Side-chain substitutions in a minibinder against a DUF5648 domain-containing protein

The target, from a DUF5648 domain-containing protein of Bdelloidea: MWEYLGWKFGNEFKNRVHFLFVQMIMLYLGRLIPLYRYTRGYYDHLYTTNGQEIGTTTQGAIGRYGYKYQGVVGQIYDSAGPQPSFTLPFYRYLNILNGQHLYTSNWREIGTNRTGVVIKNWMYEENVGYLYPMSQPNTYPLYHYYHVNQSAHFYTTSIQEIGTTTPGAIGKVGYQYEGIAGYIL

The starting minibinder: MTVDEYMRQLEGDPDISPFELSIARIVYDEDAHLPDEELIRMIARAVRLLAERRKEDERWRREGR

This is the structural model for those sequences.
């Protein structure tokens, strides 16, 4: 109903003002969206900003591919639309041999940022959003951990989940600290 | 079975998509130094993983409305 209100007469002015305001917000602030985390077993984690990819954001529910929803890691800028200056894409790669995922803002670490291209068994899937490479006000480090024996990568803003941020140190569940993947909200 | 015979088998398999076959060829080319048995296992793992994802996506689409 409201979509028809003033549709033909004053709508062009209102639509232009509304459009400019929305564009200004997206250009200036960027749109923050949740970065969801899922687990499949103990060492397989998937991160996505697309709530439809796994098909559930109900705590503990199991969706597509057997992934169980664990919650929101933090906020990351939506890839659809503009992003703040000094943000970088957070690229997601699939290991085609074991189904595990790697995330990095440095696509040169793998060698590609083209969808579907595979280098050394890593297939680039998509960027899941934009994050800061350097600390900013109201941002938190996204800590990166690696389990050597499981070839598994894990990301969290909560130091307590693994228990260490000493380079090379091994914390809970056998995860070794790799550094900060970026800064998110 | 040789890895070349296995690749021929994949090329004729109606359950393998063109994308999955292209991935199989990439693994074949990148790891050609490995013994055939090991290379076949790697190719099979990659193809199976991607085909299972494709089939799950197709099922989800039919059921998800």
């Amino acid at each position: 109903m409201w979509e028809y209100l003033g549709w033909k007469f004053g709508n062009e002015f209102k639509n232009r003002v509304h459009f400019l305001f929305v564009q200004m917000i997206m250009l200036y602030l960027g749109r923050l969206i949740p970065l969801y985390r899922y687990t499949r077993g103990y060492y397989d984690h998937l991160y996505t900003t697309n709530g439809q990819e796994i098909g559930t954001t109900t705590q503990g529910a199991i969706g597509r591919y057997g992934y169980k929803y664990q919650g929101v890691v933090g906020q990351i800028y939506d890839s659809a639309g503009p992003q703040p200056s000094f943000t970088l894409p957070f690229y997601r790669y699939l290991n085609i041999l074991n189904g595990q995922h790697l995330y990095t803002s440095n696509w040169r670490e793998i060698g590609t940022n083209r969808t579907g291209v595979v280098i050394k068994n890593w297939m680039y899937e998509e960027n899941v959003g934009y994050l800061y490479p350097m600390s900013q006000p109201n941002t938190y480090p996204l800590y990166h951990y690696y389990h050597v024996n499981q070839s598994a990568h894990f990301y969290t803003t909560s130091i307590q989940e693994i228990g260490t941020t000493t380079p090379g140190a091994i914390g809970k569940v056998g995860y070794q600290y790799e550094g900060i993947a970026g800064y998110i909200l | 079975m040789t890895v070349d015979e296995y690749m021929r088998q994949l090329e004729g398999d109606p359950d393998i998509s063109p994308f999955e076959l292209s991935i199989a060829r990439i693994v074949y080319d990148e790891d050609a130094h490995l013994p055939d048995e090991e290379l076949i296992r790697m190719i099979a793992r990659a193809v199976r993983l991607l085909a299972e994802r494709r089939k799950e996506d197709e099922r989800w689409r039919r059921e998800g409305r």

All structures here are computer models, and every effect on binding is predicted from them rather than measured.

1. Arg45→Met, in helix 3 of the binder, is expected to lower affinity relative to the starting design, the first parent. Arginine lies against target Leu97 and hydrogen-bonds to its backbone. Methionine cannot donate that bond, which may be why the candidate has no reliable docked position. Arg45 stays.

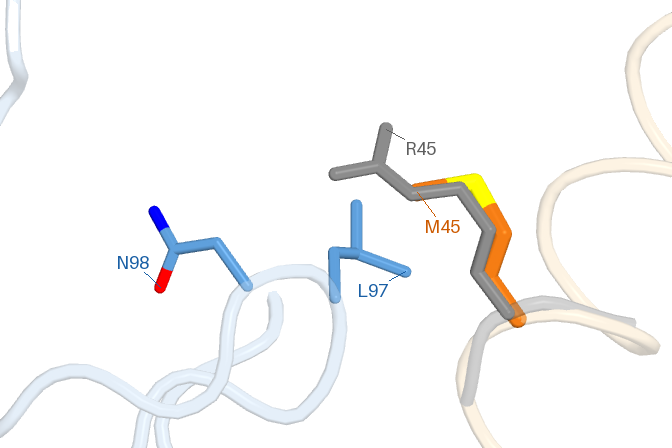
Arg45→Met beside target Leu97 and Asn98, with the old side chain gray, the new one orange and target residues blue. Each close-up shows one of several predicted models, with close polar atoms joined by dashes; the text follows the consensus of the predictions, so the two can differ.

2. What Ile23→Thr, Met42→Lys and Glu56→Thr do together is greatly boost predicted binding. In helix 2, Thr23 grazes target Ile96 and Val118, much as isoleucine does. In helix 3, Lys42 rests on target Leu97, which methionine only brushes. Thr56 keeps target Tyr65 but gives up Arg64, and binder Asp57 gains packing against that tyrosine. The credit cannot be divided here, and all three substitutions enter the new parent.

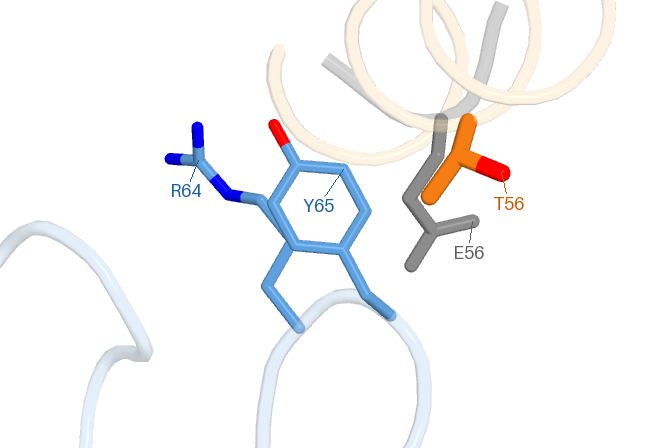
Glu56→Thr beside target Arg64 and Tyr65.

3. For Asp57→Glu, the affinity prediction is a steep decline from the parent. This helix 3 aspartate forms a salt bridge with target Arg64 and a hydrogen bond with Tyr65. Glutamate keeps the charge, yet no dependable complex emerges, suggesting that its extra methylene misplaces the carboxylate.

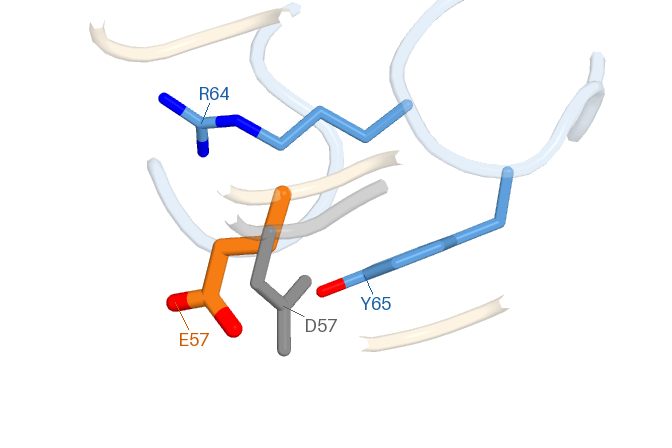
Asp57→Glu beside target Arg64 and Tyr65.

4. The combination of Ile26→Glu, Lys42→Leu and Leu49→Gln, compared with the parent, is predicted to reduce affinity sharply. In the parent, Ile26 of helix 2 meets target Val118, Lys42 meets target Leu97, and Leu49 of helix 3 covers target Ile96 and Asn98. The candidate cannot be placed with confidence. Making two nonpolar contact residues polar may be costly, but no substitution is tested alone.

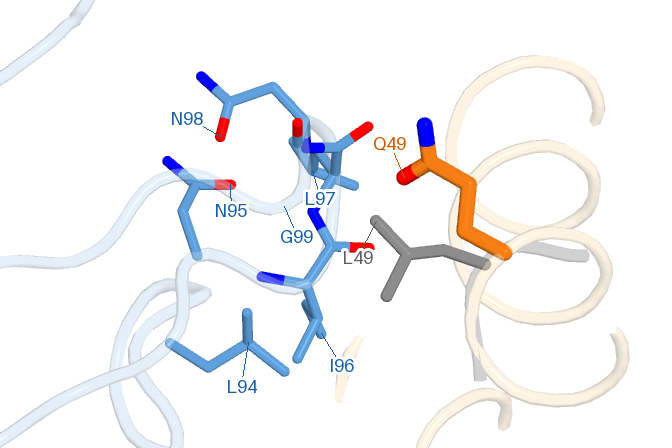
Leu49→Gln, overlaid on the parent's pose, beside target Leu94 through Gly99.

5. Thr23→Ile in the binder is expected to lower affinity greatly. Restoring the starting residue leaves the binding mode uncertain, so threonine matters in the presence of Lys42 and Thr56. Its faint contacts with target Ile96 and Val118 do not explain so large an effect. Thr23 is retained.

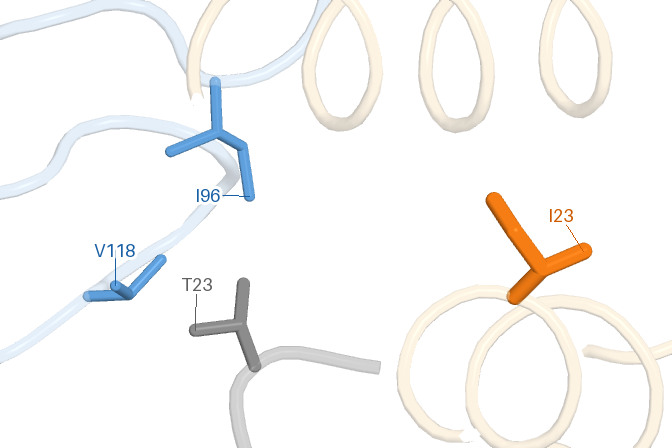
Thr23→Ile, overlaid on the parent's pose, beside target Ile96 and Val118.

6. What Glu30→Lys, Leu49→Lys and Arg53→Met do is severely reduce predicted binding. Glu30, in helix 2, hydrogen-bonds to the backbone of target Lys120. Arg53, in helix 3, pairs with target Glu125 and lies against Tyr65 and Leu94. The candidate finds no convincing pose, and the reversed charge, the missing salt bridge or a lysine beside target Ile96 could each contribute.

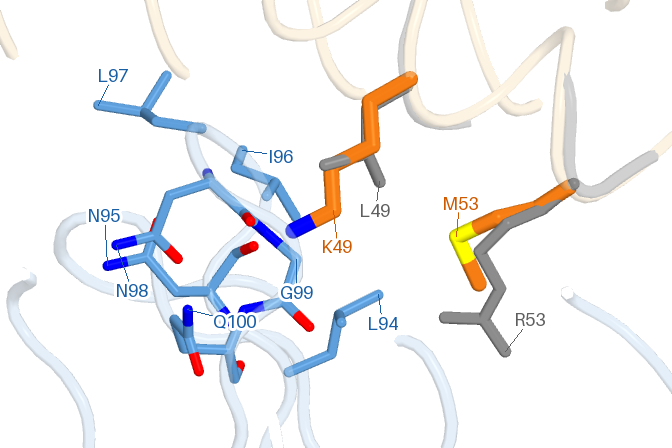
Leu49→Lys and Arg53→Met, overlaid on the parent's pose, beside target Leu94 through Gln100.

7. For Val27→Leu, Lys42→Met and Leu49→Asn, computed affinity falls far below the parent's. Val27, in helix 2, only skims target Ile96, whereas Lys42 and Leu49 together cover target Ile96 through Asn98. Weakening that cover is a plausible cause, although the model is too uncertain to supply new contacts.

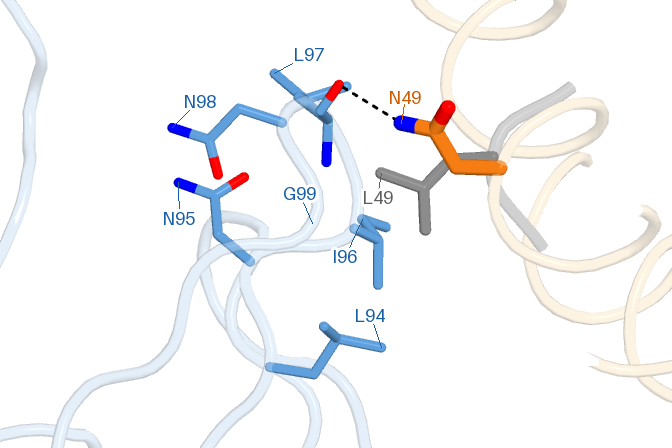
Leu49→Asn beside target Leu94 through Gly99.

8. Ile26→Gln, compared with the parent, is predicted to enhance affinity greatly. Glutamine preserves the packing against target Val118 and adds hydrogen bonds to the backbone of Gly116 and Val118. Its amide appears to satisfy polar groups on this strand that isoleucine cannot. Elsewhere, binder Thr23 settles against target Ile96 and Met123, binder Lys42 hydrogen-bonds to target Asn121, and binder Arg53 leaves target Leu94. This candidate becomes the parent.

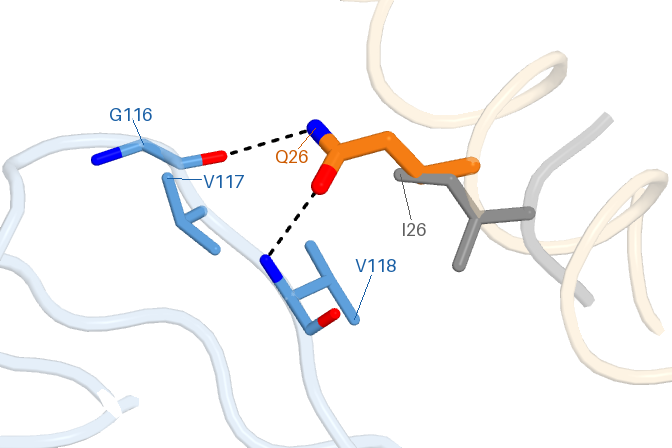
Ile26→Gln beside target Gly116, Val117 and Val118.

9. Arg45→Tyr, Ala46→Trp and Arg53→Ala in the binder's helix 3 are expected to lower affinity steeply. The candidate removes the arginines that bond to the target's Leu97 backbone and Glu125, and puts a bulky indole where a methyl group meets target Ile96. No trustworthy pose results, perhaps through both crowding and lost polar contacts.

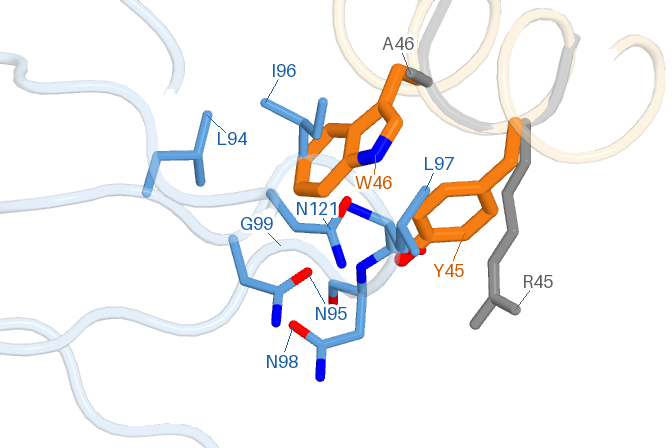
Arg45→Tyr and Ala46→Trp, overlaid on the parent's pose, beside target Leu94 through Gly99 and Asn121.

10. What His33→Glu, Leu49→Asn and Thr56→Glu do is strongly reduce modelled binding. Loop position 33 has no stable target contact either way, and position 56 keeps target Tyr65. Asn49 hydrogen-bonds to the backbone of target Ile96 but forfeits leucine's spread over Leu97, Asn98 and Gly99. That may be a poor exchange, though the added negative charges could also matter.

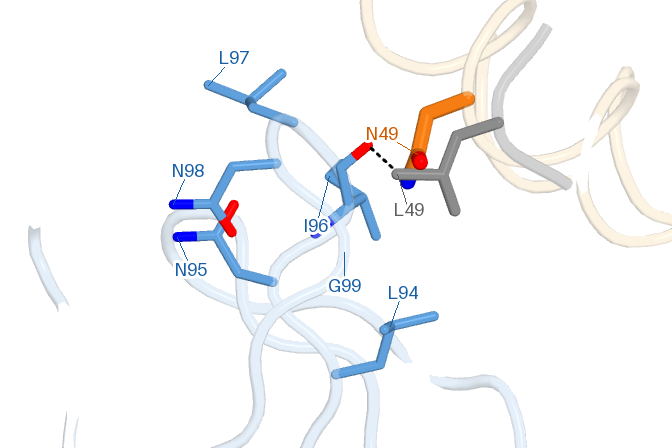
Leu49→Asn beside target Leu94 through Gly99.

11. For Phe19→Pro, Thr23→Asp and Glu30→Gln, all in helix 2, the affinity forecast is a large decline. In the parent, Phe19 and Thr23 share target Met123, while Glu30 engages target Ile119 and the Lys120 backbone. The candidate's placement is unresolved. Losing the aromatic ring and setting a carboxylate against nonpolar side chains are possible liabilities.

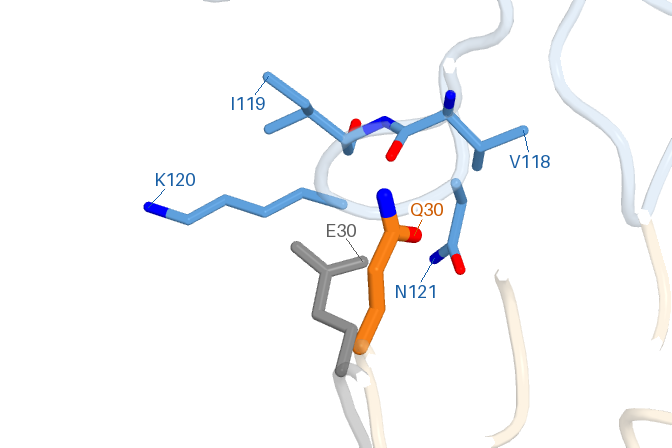
Glu30→Gln, overlaid on the parent's pose, beside target Val118 through Asn121.

12. Asp57→Pro, compared with the parent, is predicted to reduce affinity drastically. Proline can reproduce neither the salt bridge to target Arg64 nor the side-chain hydrogen bonding available to Tyr65, and it may distort helix 3. As with glutamate here, no reliable complex is found.

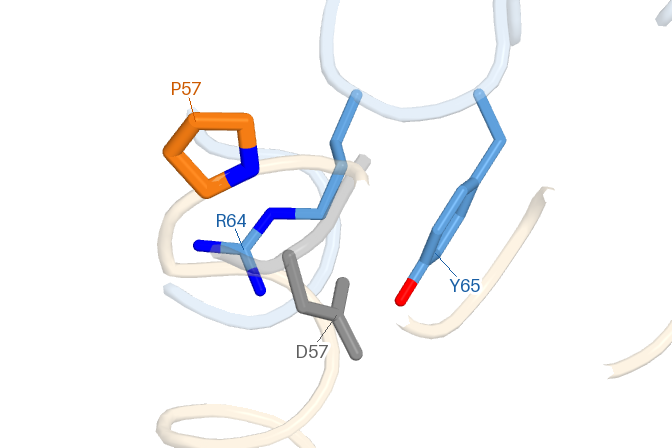
Asp57→Pro, overlaid on the parent's pose, beside target Arg64 and Tyr65.

13. Ile16→Val in the binder is expected to leave affinity essentially intact. Neither residue makes lasting contact with the target from this loop, which probably explains the tolerance. The parent keeps Ile16.

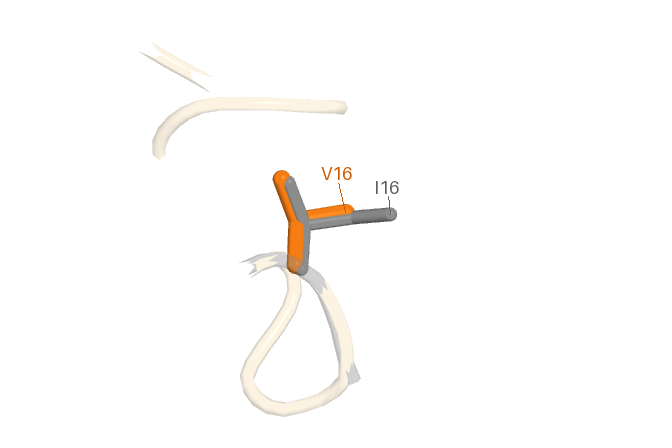
Ile16→Val, with no target residue near enough to be drawn.

14. What Glu30→Gln, Leu49→Asn and Thr56→Ala do is reduce predicted binding. Gln30 hydrogen-bonds to the target backbone at Val118 instead of Lys120 and loses Ile119. Asn49 again trades packing for a backbone bond to target Ile96. Ala56 still touches target Tyr65, but binder Arg53 shifts from that ring to target Leu94. The new bonds apparently fail to repay the losses.

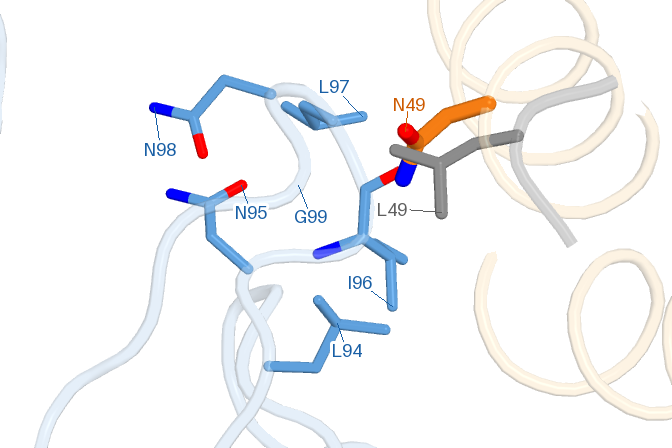
Leu49→Asn beside target Leu94 through Gly99.

15. For Phe19→Leu, computed affinity shows no real departure from the parent. Leucine rests against target Met123 as phenylalanine does, suggesting that this contact needs no aromatic ring. With nothing gained, Phe19 stays.

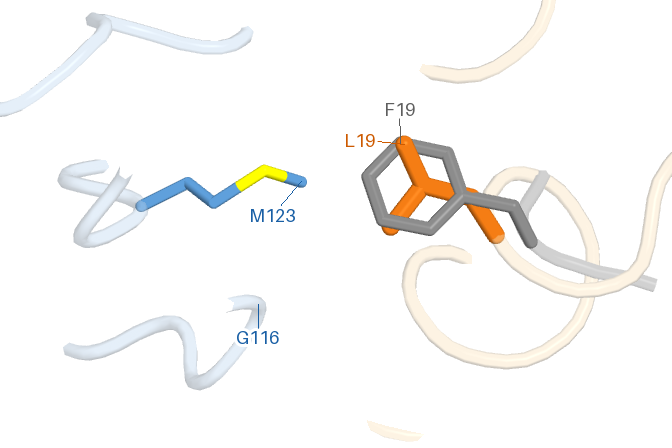
Phe19→Leu beside target Gly116 and Met123.

16. The set Phe19→Met, Val27→Asp and Glu30→Asp, compared with the parent, is predicted to reduce affinity greatly. Asp27 gains contact with target Val118 and Asn121, bonding to the latter's backbone. However, Met19 loses target Met123, the shorter Asp30 merely brushes target Lys120, and binder Thr23 slips off target Ile96 and Met123. These losses along helix 2 seem to outweigh the gains.

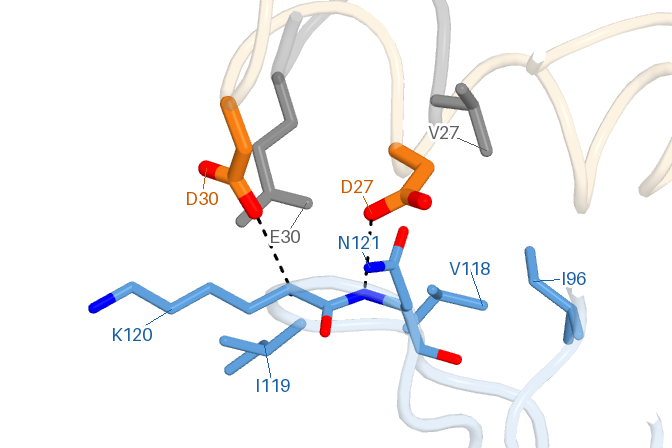
Val27→Asp and Glu30→Asp beside target Ile96 and Val118 through Asn121.

17. Ala46→Asn in the binder is expected to lower affinity sharply. Asparagine still meets target Ile96, but the surrounding contacts rearrange. Binder Thr23 exchanges target Ile96 and Met123 for Val118, and binder Leu49 exchanges target Asn98 for Ile96. The larger, polar side chain probably disturbs a close fit.

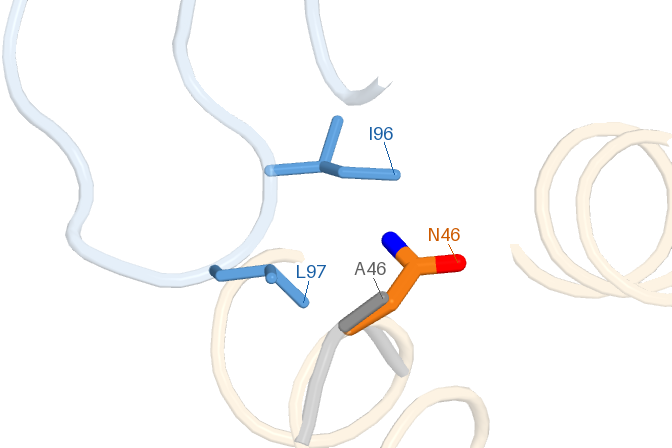
Ala46→Asn beside target Ile96 and Leu97.

The best design is candidate 8, which carries Ile23→Thr, Ile26→Gln, Met42→Lys and Glu56→Thr. Its interface is modelled with confidence, and its predicted binding is far better than that of the starting design.

Its sequence: MTVDEYMRQLEGDPDISPFELSTARQVYDEDAHLPDEELIRKIARAVRLLAERRKTDERWRREGR

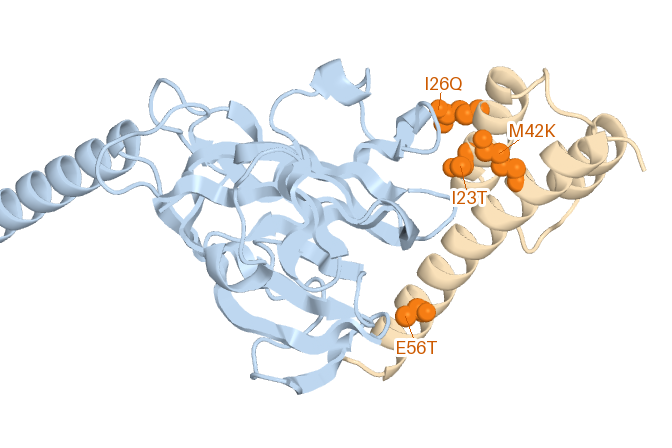
The final complex, with the target pale blue, the binder pale orange and the side chains that differ from the start as orange spheres.

The predictions favor a binder that covers the target's nonpolar side chains while hydrogen-bonding to nearby backbone. On helix 2, the clearest preferences are Gln26 for the backbone of target Gly116 and Val118, and threonine over isoleucine at position 23. Phenylalanine or leucine serves at position 19 against target Met123. Glu30 reaches the backbone of target Lys120, though its support comes only from combined substitutions.

On helix 3, single substitutions favor Arg45 at target Leu97, a small Ala46 against target Ile96, and Asp57 at target Arg64 and Tyr65. Combined substitutions point, less firmly, to Lys42, a nonpolar Leu49, Thr56, and Arg53 opposite target Glu125. The models disfavor polar bulk at position 46, a longer acid or a proline at position 57, and new hydrogen bonds bought at the cost of broad nonpolar packing.